The target is a lipoxygenase domain-containing protein from the fabid plants, possibly just one domain of it. Its site combines strands bearing aromatic side chains with charged loops and helical residues. The binder is an antibody Fv, numbered sequentially along each chain.

Target: MSDCDQFSCFRDEEFSRQTLAGLNPYSIELVTEWPLKSKLDPEIYGPPESLITTELVEKEIKGCMTVNEALEGKRIFILDYHDLYMPFVNKVREIEGTTLYGSRTLFFLTEDGTLRPVAIELTRPPVGDKPQWKQAFTPTWAVEAR

Starting design: VH: QVQLKQSDAELVKPGASVKISCKASGYTSSNLYIHWVKQKPEQGLDWIGYIKIKSGKAKYNEKFKDKVTLTADKSSSTASMHLNSLTSEDSAVYFCKRYTPNGEYWGQGTTLTVSS VL: DILMTQSHKFMSTSVGDRVSITCKASQDIFFEVAWYQQKPGRSPKVLIYSAFSRATGVPDRFTGSGSGTDFTLTISNVQSEDLTDYFCQQDYRNPETFGVGTKLELK

Computed backbone of the complex, before any changes:
């Protein structure tokens, strides 16, 4: 029983529901470049590095394979709105009752053909003198935060 | 590293005016904002407003806009808070603070005592 | 104005225990909460900002959690120097607002 589904799965329906609620499946893409990095100007938008690191992903897939093996096997997919949304985050936040983040959702393709969410990363760019804020959310994190 | 140094404690009479200063030192970005906070023991903390050091532009909590005027001297990286028409309700500790990439820095506080 | 409510003004604990201090916002503030420690006669010291991020120099035993309206500061392995006051604060909208505080006391 070395199926990654059994060991990388979490039973938190809320994490999965939140991840899937905003999905557009036609925008999910195969990851071909690693590590994940913003192409936006870091002097304006803050550090370009993603918190979805090799170490984070390998922890969430419970050592089923390395990230390099997963990339070679075409097992890692992403919904990446980070660079698209970041230029608008501060303006959207001025509208009462609304918010926007730069966001990334990373998925792992299991052997049974299911895309399972591995991590969500949210980023707020610098605003005023408040620096960039960034946080990664994972199935493991969601269990520990409860 | 950034430090915020506030002016000394003040003892003043009702009806007078007072100026409390906050000097920033250390590495300073062009986007320095100084926030002001009032603390009374039983009432907790109240945000007064902020001032952008470079432009001198300020934003105020509406409840303080008739009491407080914020000013800045960008050459010395010093923000000043002016309180007018002092009453006993203005007796408090006043803090300045700023945001940093890894948290915040707070000044040491300035105690204002308004007494007959 | 966004009201920040700390439901317990006082909490009792023992050294070595785990304690959780709660804070509720009157509207959704997403992750825009900070937690402060204040010792008598001293300035507030930020422990946690943006709900989860530990400020420089803050020990690992301080953790933040929550989102939206409900936020928690957790202190694991409480130390004697931790027996003091804790405030939550929102910086989502001006005016920034603070909770009234929770005093952590020795049981």
């Amino acid at each position: 029983m070395s199926d990654c589904d059994q060991f990388s799965c979490f039973r938190d329906e809320e994490f999965s529901r939140q991840t899937l609620a905003g999905l557009n499946p036609y925008s999910i893409e195969l990851v071909t470049e690693w590590p994940l990095k913003s192409k936006l100007d870091p002097e304006i938008y803050g550090p370009p590095e993603s918190l979805i690191t090799t170490e984070l992903v390998e922890k969430e897939i419970k050592g089923c394979m390395t990230v390099n093996e997963a990339l070679e096997g075409k097992r890692i997919f992403i919904l990446d709105y980070h660079d698209l949304y970041m230029p608008f985050v501060n303006k959207v936040r001025e509208i009462e009752g609304t918010t926007l983040y730069g966001s990334r959702t990373l998925f792992f393709l299991t052997e049974d053909g299911t895309l399972r969410p591995v991590a969500i990363e949210l980023t707020r760019p610098p605003v005023g003198d408040k620096p960039q804020w960034k946080q990664a959310f994972t199935p493991t994190w969601a269990v520990e935060a409860r | 590293q950034v430090q915020l140094k506030q002016s000394d404690a003040e003892l003043v009479k009702p009806g007078a005016s007072v100026k409390i200063s906050c000097k920033a030192s250390g590495y300073t970005s062009s986007n320095l904002y100084i926030h002001w906070v009032k603390q009374k023991p039983e009432q907790g903390l109240d945000w007064i407003g902020y001032i952008k050091i470079k432009s001198g532009k300020a934003k105020y909590n509406e409840k303080f806009k008739d009491k407080v005027t914020l000013t800045a001297d960008k050459s010395s990286s010093t923000a000043s808070m002016h309180l007018n028409s002092l009453t006993s309700e203005d007796s408090a500790v006043y803090f300045c603070k700023r945001y940093t990439p890894n948290g915040e820095y707070w000044g040491q506080g300035t105690t204002l005592t308004v007494s007959s | 104005d966004i009201l920040m409510t700390q439901s317990h003004k006082f909490m009792s604990t023992s050294v070595g225990d785990r304690v959780s201090i709660t804070c509720k916002a009157s509207q959704d503030i997403f992750f825009e909460v900070a937690w402060y420690q204040q010792k008598p006669g001293r300035s507030p010291k930020v422990l946690i900002y943006s709900a989860f991020s530990r400020a420089t120099g803050v020990p690992d035993r301080f953790t933040g959690s929550g989102s939206g309206t409900d936020f928690t500061l957790t202190i694991s392995n409480v130390q004697s120097e931790d027996l003091t006051d804790y405030f939550c604060q929102q910086d989502y909208r001006n005016p920034e607002t603070f909770g009234v505080g929770t005093k952590l006391e020795l049981k």

All structures and binding changes here come from computation, not measurement. Residues marked VH or VL are the binder's; all others are the target's.

## Step 1: VL Asp91 and Arg93

Problem: Do VL p.Asp91Asn and p.Arg93Pro, in CDR-L3, make the modelled association less stable?

Solution: No, predicted stability is about the same. VL Asn91 keeps its packing and backbone hydrogen bond with Lys130 but lacks the charge for a salt bridge. VL Pro93 loses arginine's hydrogen bond to the target's Arg93 backbone. New packing of VL Glu32 on Arg93 may compensate. The starting design remains the running best.

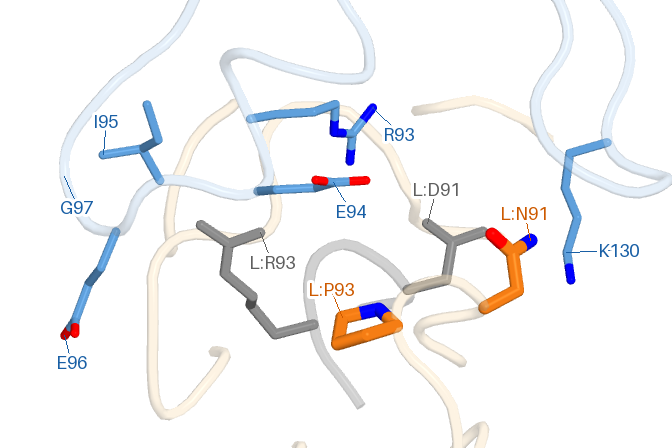
VL p.Asp91Asn and p.Arg93Pro near Arg93 and Lys130, with old side chains gray, new ones orange and target residues blue. In every panel, a dashed line is a polar contact in that particular model; the text follows the consensus of the predictions, so the two can differ.

## Step 2: VH Tyr99 and VL Phe52

Problem: Can you tell whether VH p.Tyr99Trp (CDR-H3) with VL p.Phe52Tyr (CDR-L2) improves affinity?

Solution: Predicted affinity holds steady, so neither is kept. Tryptophan packs against Asp129 and Lys130 as tyrosine did. VL Phe52 lay against Trp133, Gln135, Phe137 and Trp141, whereas tyrosine only grazes Trp141. The binder shifts, and a new hydrogen bond from VH Ser29 to Asp129 may offset the loss.

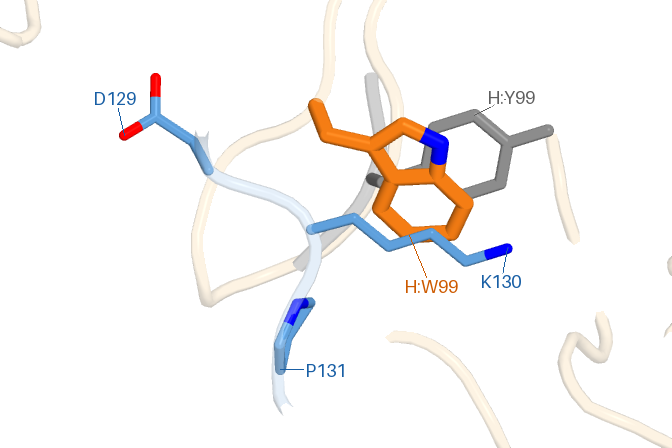
VH p.Tyr99Trp beside Asp129, Lys130 and Pro131.

## Step 3: VH Glu104 and VL Phe52

Problem: Does binding survive VH p.Glu104Ser (CDR-H3) and VL p.Phe52Ile intact?

Solution: Yes, it is predicted to improve, and both are carried forward. VH position 104 makes no lasting contact either way. The smaller VL Ile52 retains only Gln135 and Phe137, while VL Phe30 gains packing on Tyr101. With two polar contacts lost elsewhere, the gain has no clear explanation.

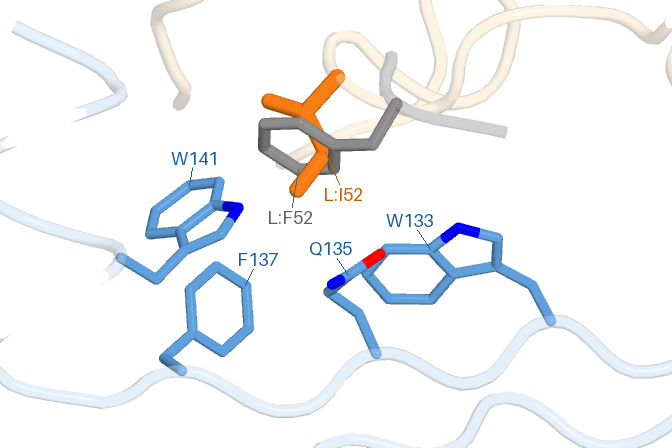
VL p.Phe52Ile beside Trp133, Gln135, Phe137 and Trp141.

## Step 4: VL Ser50

Problem: In which direction does VL p.Ser50Gly, in CDR-L2, shift affinity?

Solution: Upward, by prediction, and it joins the running best. Serine packed against Trp133, which glycine hardly reaches, and CDR-L3 loses two hydrogen bonds. Glycine may let the loop settle around the bulky indole, but the contacts do not show why it helps.

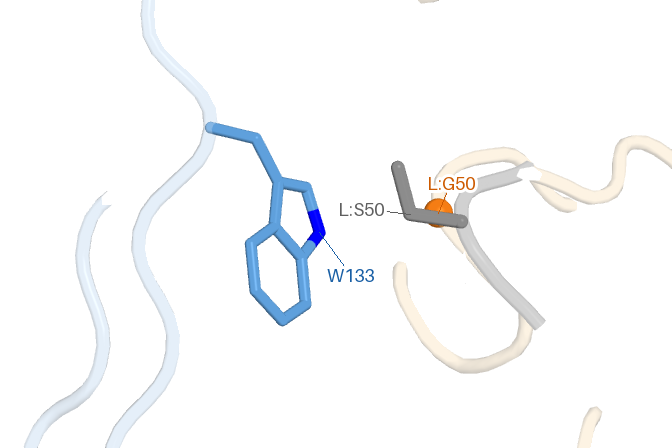
VL p.Ser50Gly beside Trp133.

## Step 5: VL Arg93

Problem: Does VL p.Arg93Lys destabilize the association?

Solution: No, computed stability is much the same, and arginine stays. Lysine preserves the charge but loses the hydrogen bond to the target's Arg93 backbone. As in step 1, that bond appears dispensable.

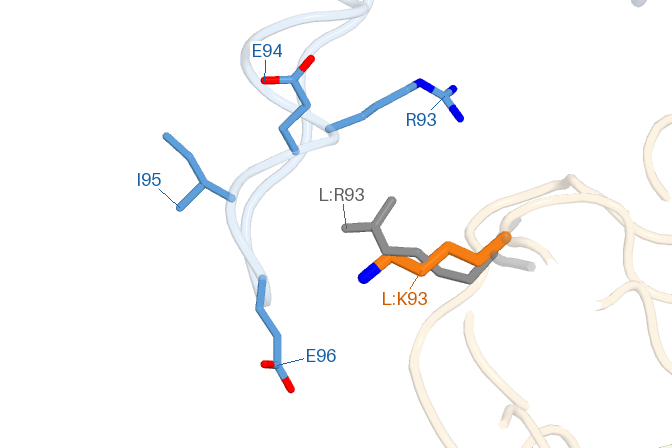
VL p.Arg93Lys near Arg93, Glu94, Ile95 and Glu96.

## Step 6: VH Tyr99 and Thr100

Problem: Would you say VH p.Tyr99Ile and p.Thr100Ser improve affinity?

Solution: No, predicted affinity drops, and both are discarded. Tyrosine spanned Asp129 and Lys130; isoleucine reaches only Lys130. Serine, like threonine, just brushes Pro131. VH Asn31 loses its hydrogen bond to Gly128, and VL Glu96 its salt bridge to Lys130. A broad ring may suit this loop, though the mutations are not separated.

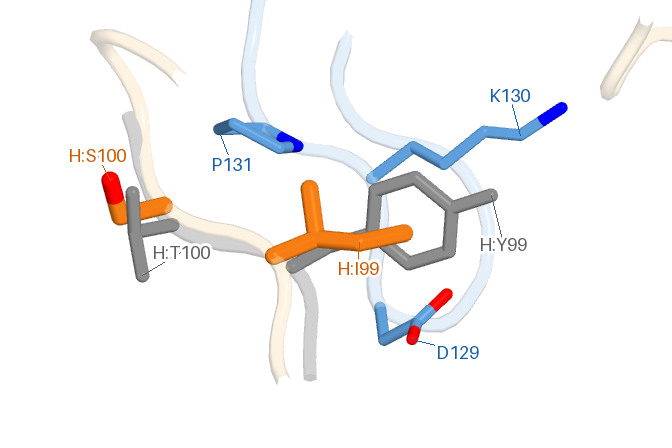
VH p.Tyr99Ile and p.Thr100Ser beside Asp129, Lys130 and Pro131.

## Step 7: VH Tyr33 and His35

Problem: Does binding come through VH p.Tyr33Ile and p.His35Val, in CDR-H1, intact?

Solution: No, modelled binding weakens sharply, and neither is kept. Isoleucine retains tyrosine's packing on Asp129 but misses Gly128. Valine cannot replace histidine's hydrogen bond to Asp129, and the like-charged VL Glu96 now lies close by. Surrounding a carboxylate with hydrocarbon and another acid is probably costly.

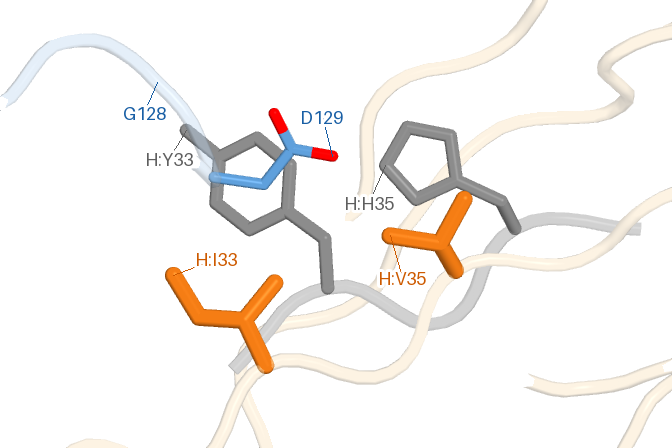
VH p.Tyr33Ile and p.His35Val beside Gly128 and Asp129.

## Step 8: VL Glu32 and Tyr92

Problem: Which way do VL p.Glu32Val (CDR-L1) and p.Tyr92Arg (CDR-L3) move affinity?

Solution: Steeply downward in the prediction, so both are dropped. Glutamate formed salt bridges with Arg93 and Arg124, and tyrosine packed against Arg93. The new complex cannot be placed reliably, so its contacts are unknown. Removing an acid and adding a base beside two arginines plausibly creates repulsion.

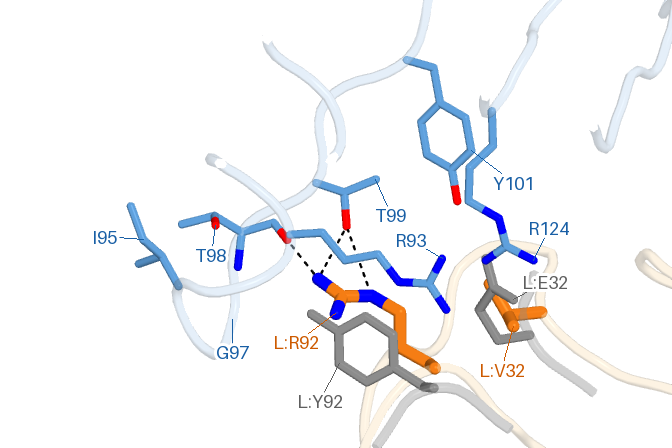
VL p.Glu32Val and p.Tyr92Arg near Arg93, Tyr101 and Arg124.

## Step 9: VL Phe30

Problem: Does VL p.Phe30Thr, in CDR-L1, make the association less stable?

Solution: Yes, it is predicted to be less stable, and the running best stands. Phenylalanine rested on Thr99; threonine instead packs against Tyr101 and hydrogen-bonds to it. An added hydrogen bond is no guarantee of a gain, perhaps because polar groups must shed water to form one.

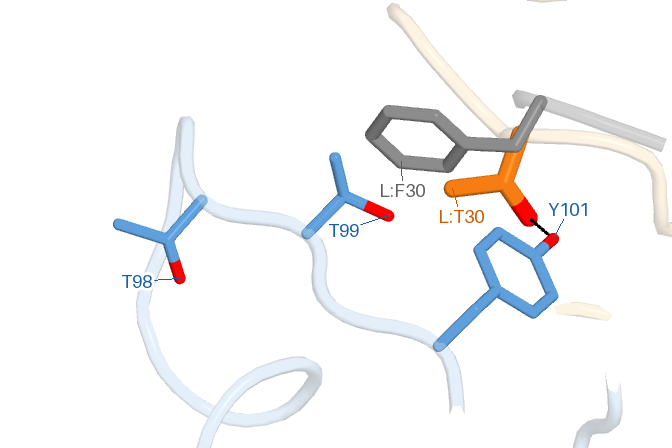
VL p.Phe30Thr beside Thr98, Thr99 and Tyr101.

## Step 10: VL Phe30 and Tyr92

Problem: Can you say whether VL p.Phe30Gly with p.Tyr92Leu improves affinity?

Solution: Yes, predicted affinity improves, and both are carried forward. Glycine largely vacates Thr99, while leucine covers it and keeps tyrosine's contact with Arg93. VL Glu32 and the VL Phe31 backbone gain hydrogen bonds to Tyr101, and VL Gln27 gains one to the Gly97 backbone. The pair may allow a closer fit, but neither can be credited alone.

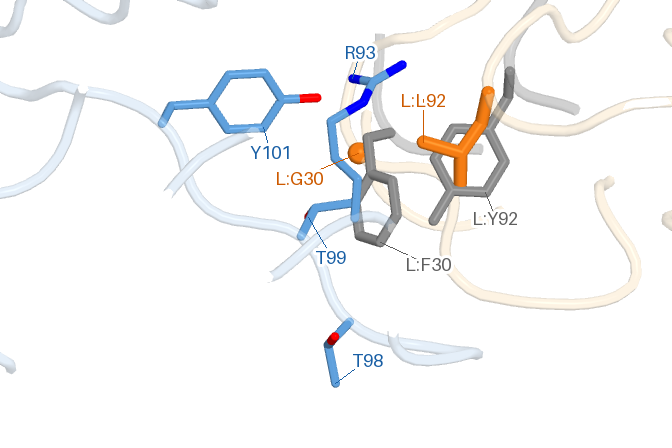
VL p.Phe30Gly and p.Tyr92Leu beside Arg93, Thr99 and Tyr101.

## Step 11: VH Tyr33

Problem: Does binding survive VH p.Tyr33Ile on its own?

Solution: No, computed binding weakens, so tyrosine stays. Isoleucine again touches Asp129 but not Gly128, suggesting that a flat ring covers this loop better. The drop is smaller than in step 7, hinting that losing VH His35 also mattered there, although the backgrounds differ.

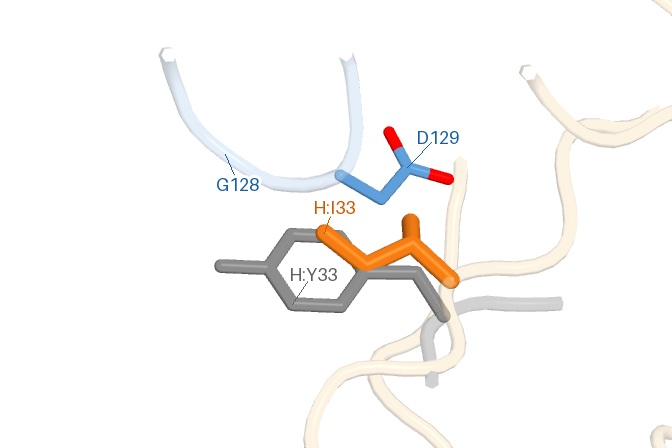
VH p.Tyr33Ile beside Gly128 and Asp129.

## Step 12: VL Ile52

Problem: In which direction does VL p.Ile52Tyr shift affinity?

Solution: Neither; predicted affinity is about level, and isoleucine stays. In the running best it now packs against Trp133, Gln135, Phe137 and Trp141, and tyrosine keeps all but Trp133. This patch seems to accept branched or aromatic side chains.

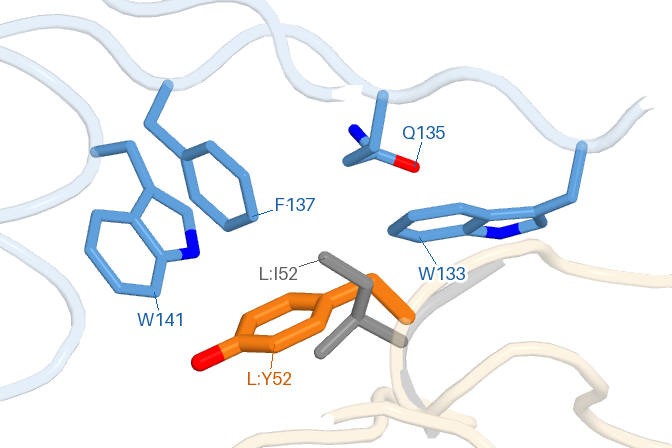
VL p.Ile52Tyr beside Trp133, Gln135, Phe137 and Trp141.

## Step 13: VL Asp28

Problem: Does VL p.Asp28Gln, in CDR-L1, destabilize the association?

Solution: No, the modelled association becomes more stable, and the mutation is kept. Aspartate scarcely reached Gly97 and Thr99. The longer, neutral glutamine packs against Gly97 and hydrogen-bonds to Thr99, apparently outweighing the hydrogen bond lost between VL Gln27 and Gly97.

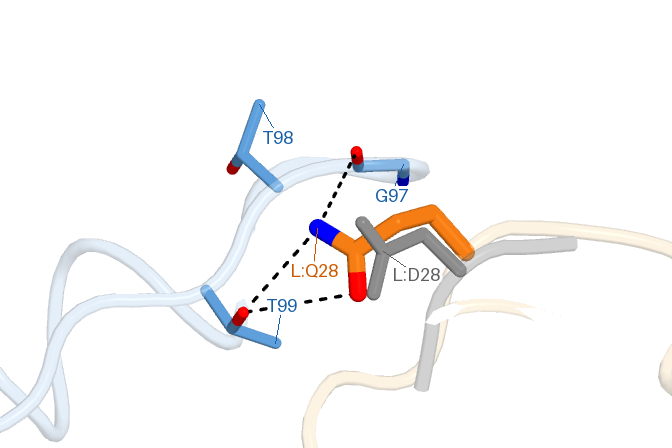
VL p.Asp28Gln beside Gly97, Thr98 and Thr99.

## Step 14: VH His35 and VL Arg93

Problem: Would you expect VH p.His35Lys and VL p.Arg93His to improve affinity?

Solution: No, predicted affinity falls, and neither is kept. Lysine turns histidine's hydrogen bond with Asp129 into a salt bridge, while Lys130 trades VL Glu96 for VL Glu32 and Asp91 as salt-bridge partners. VL His93 loses arginine's hydrogen bonds to the Arg93, Glu94 and Ile95 backbone. Either mutation could be responsible, especially since earlier replacements of VL Arg93 were tolerated.

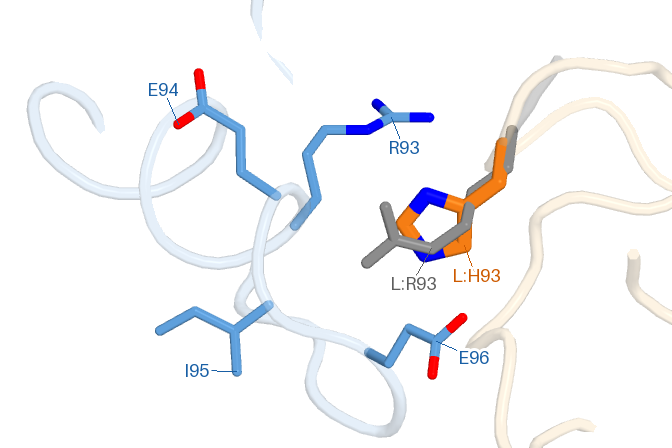
VL p.Arg93His near Arg93, Glu94, Ile95 and Glu96.

## What the target wants

The best design overall comes from step 13 and carries VH p.Glu104Ser with VL p.Asp28Gln, p.Phe30Gly, p.Ser50Gly, p.Phe52Ile and p.Tyr92Leu. It is predicted to bind far better than the start, with a confidently modelled interface.

Final design: VH: QVQLKQSDAELVKPGASVKISCKASGYTSSNLYIHWVKQKPEQGLDWIGYIKIKSGKAKYNEKFKDKVTLTADKSSSTASMHLNSLTSEDSAVYFCKRYTPNGSYWGQGTTLTVSS VL: DILMTQSHKFMSTSVGDRVSITCKASQQIGFEVAWYQQKPGRSPKVLIYGAISRATGVPDRFTGSGSGTDFTLTISNVQSEDLTDYFCQQDLRNPETFGVGTKLELK

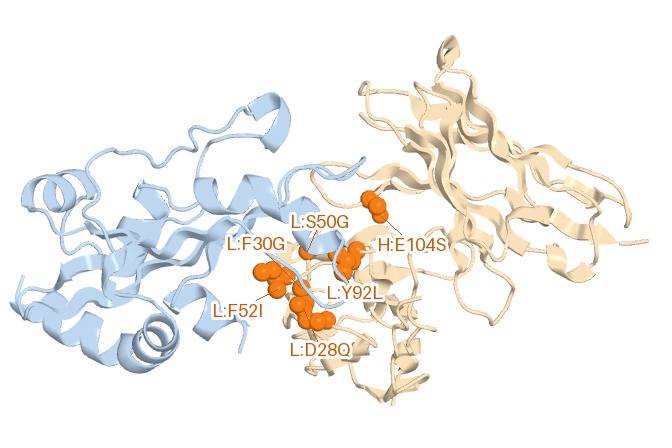
The final complex, with the target pale blue, the binder pale orange and side chains that differ from the start as orange spheres.

Along the Gly128–Lys130 loop, the predictions favor aromatic rings at VH 33 and 99 and histidine at VH 35, with VL Glu96 pairing with Lys130. At Arg93 and Arg124, they favor an acid at VL 32. Leucine at VL 92 paired with glycine at VL 30 suits the neighboring surface, as does glutamine at VL 28 reaching Thr99.

The patch around Trp133 and Phe137 is covered by VL Phe31, never varied here, and by isoleucine or a ring at VL 52, with glycine favored at VL 50.

The predictions argue against replacing the VH rings with branched side chains, putting threonine at VL 30, or combining loss of the VL 32 acid with a positive charge at VL 92. An extra hydrogen bond or salt bridge does not by itself assure better predicted binding.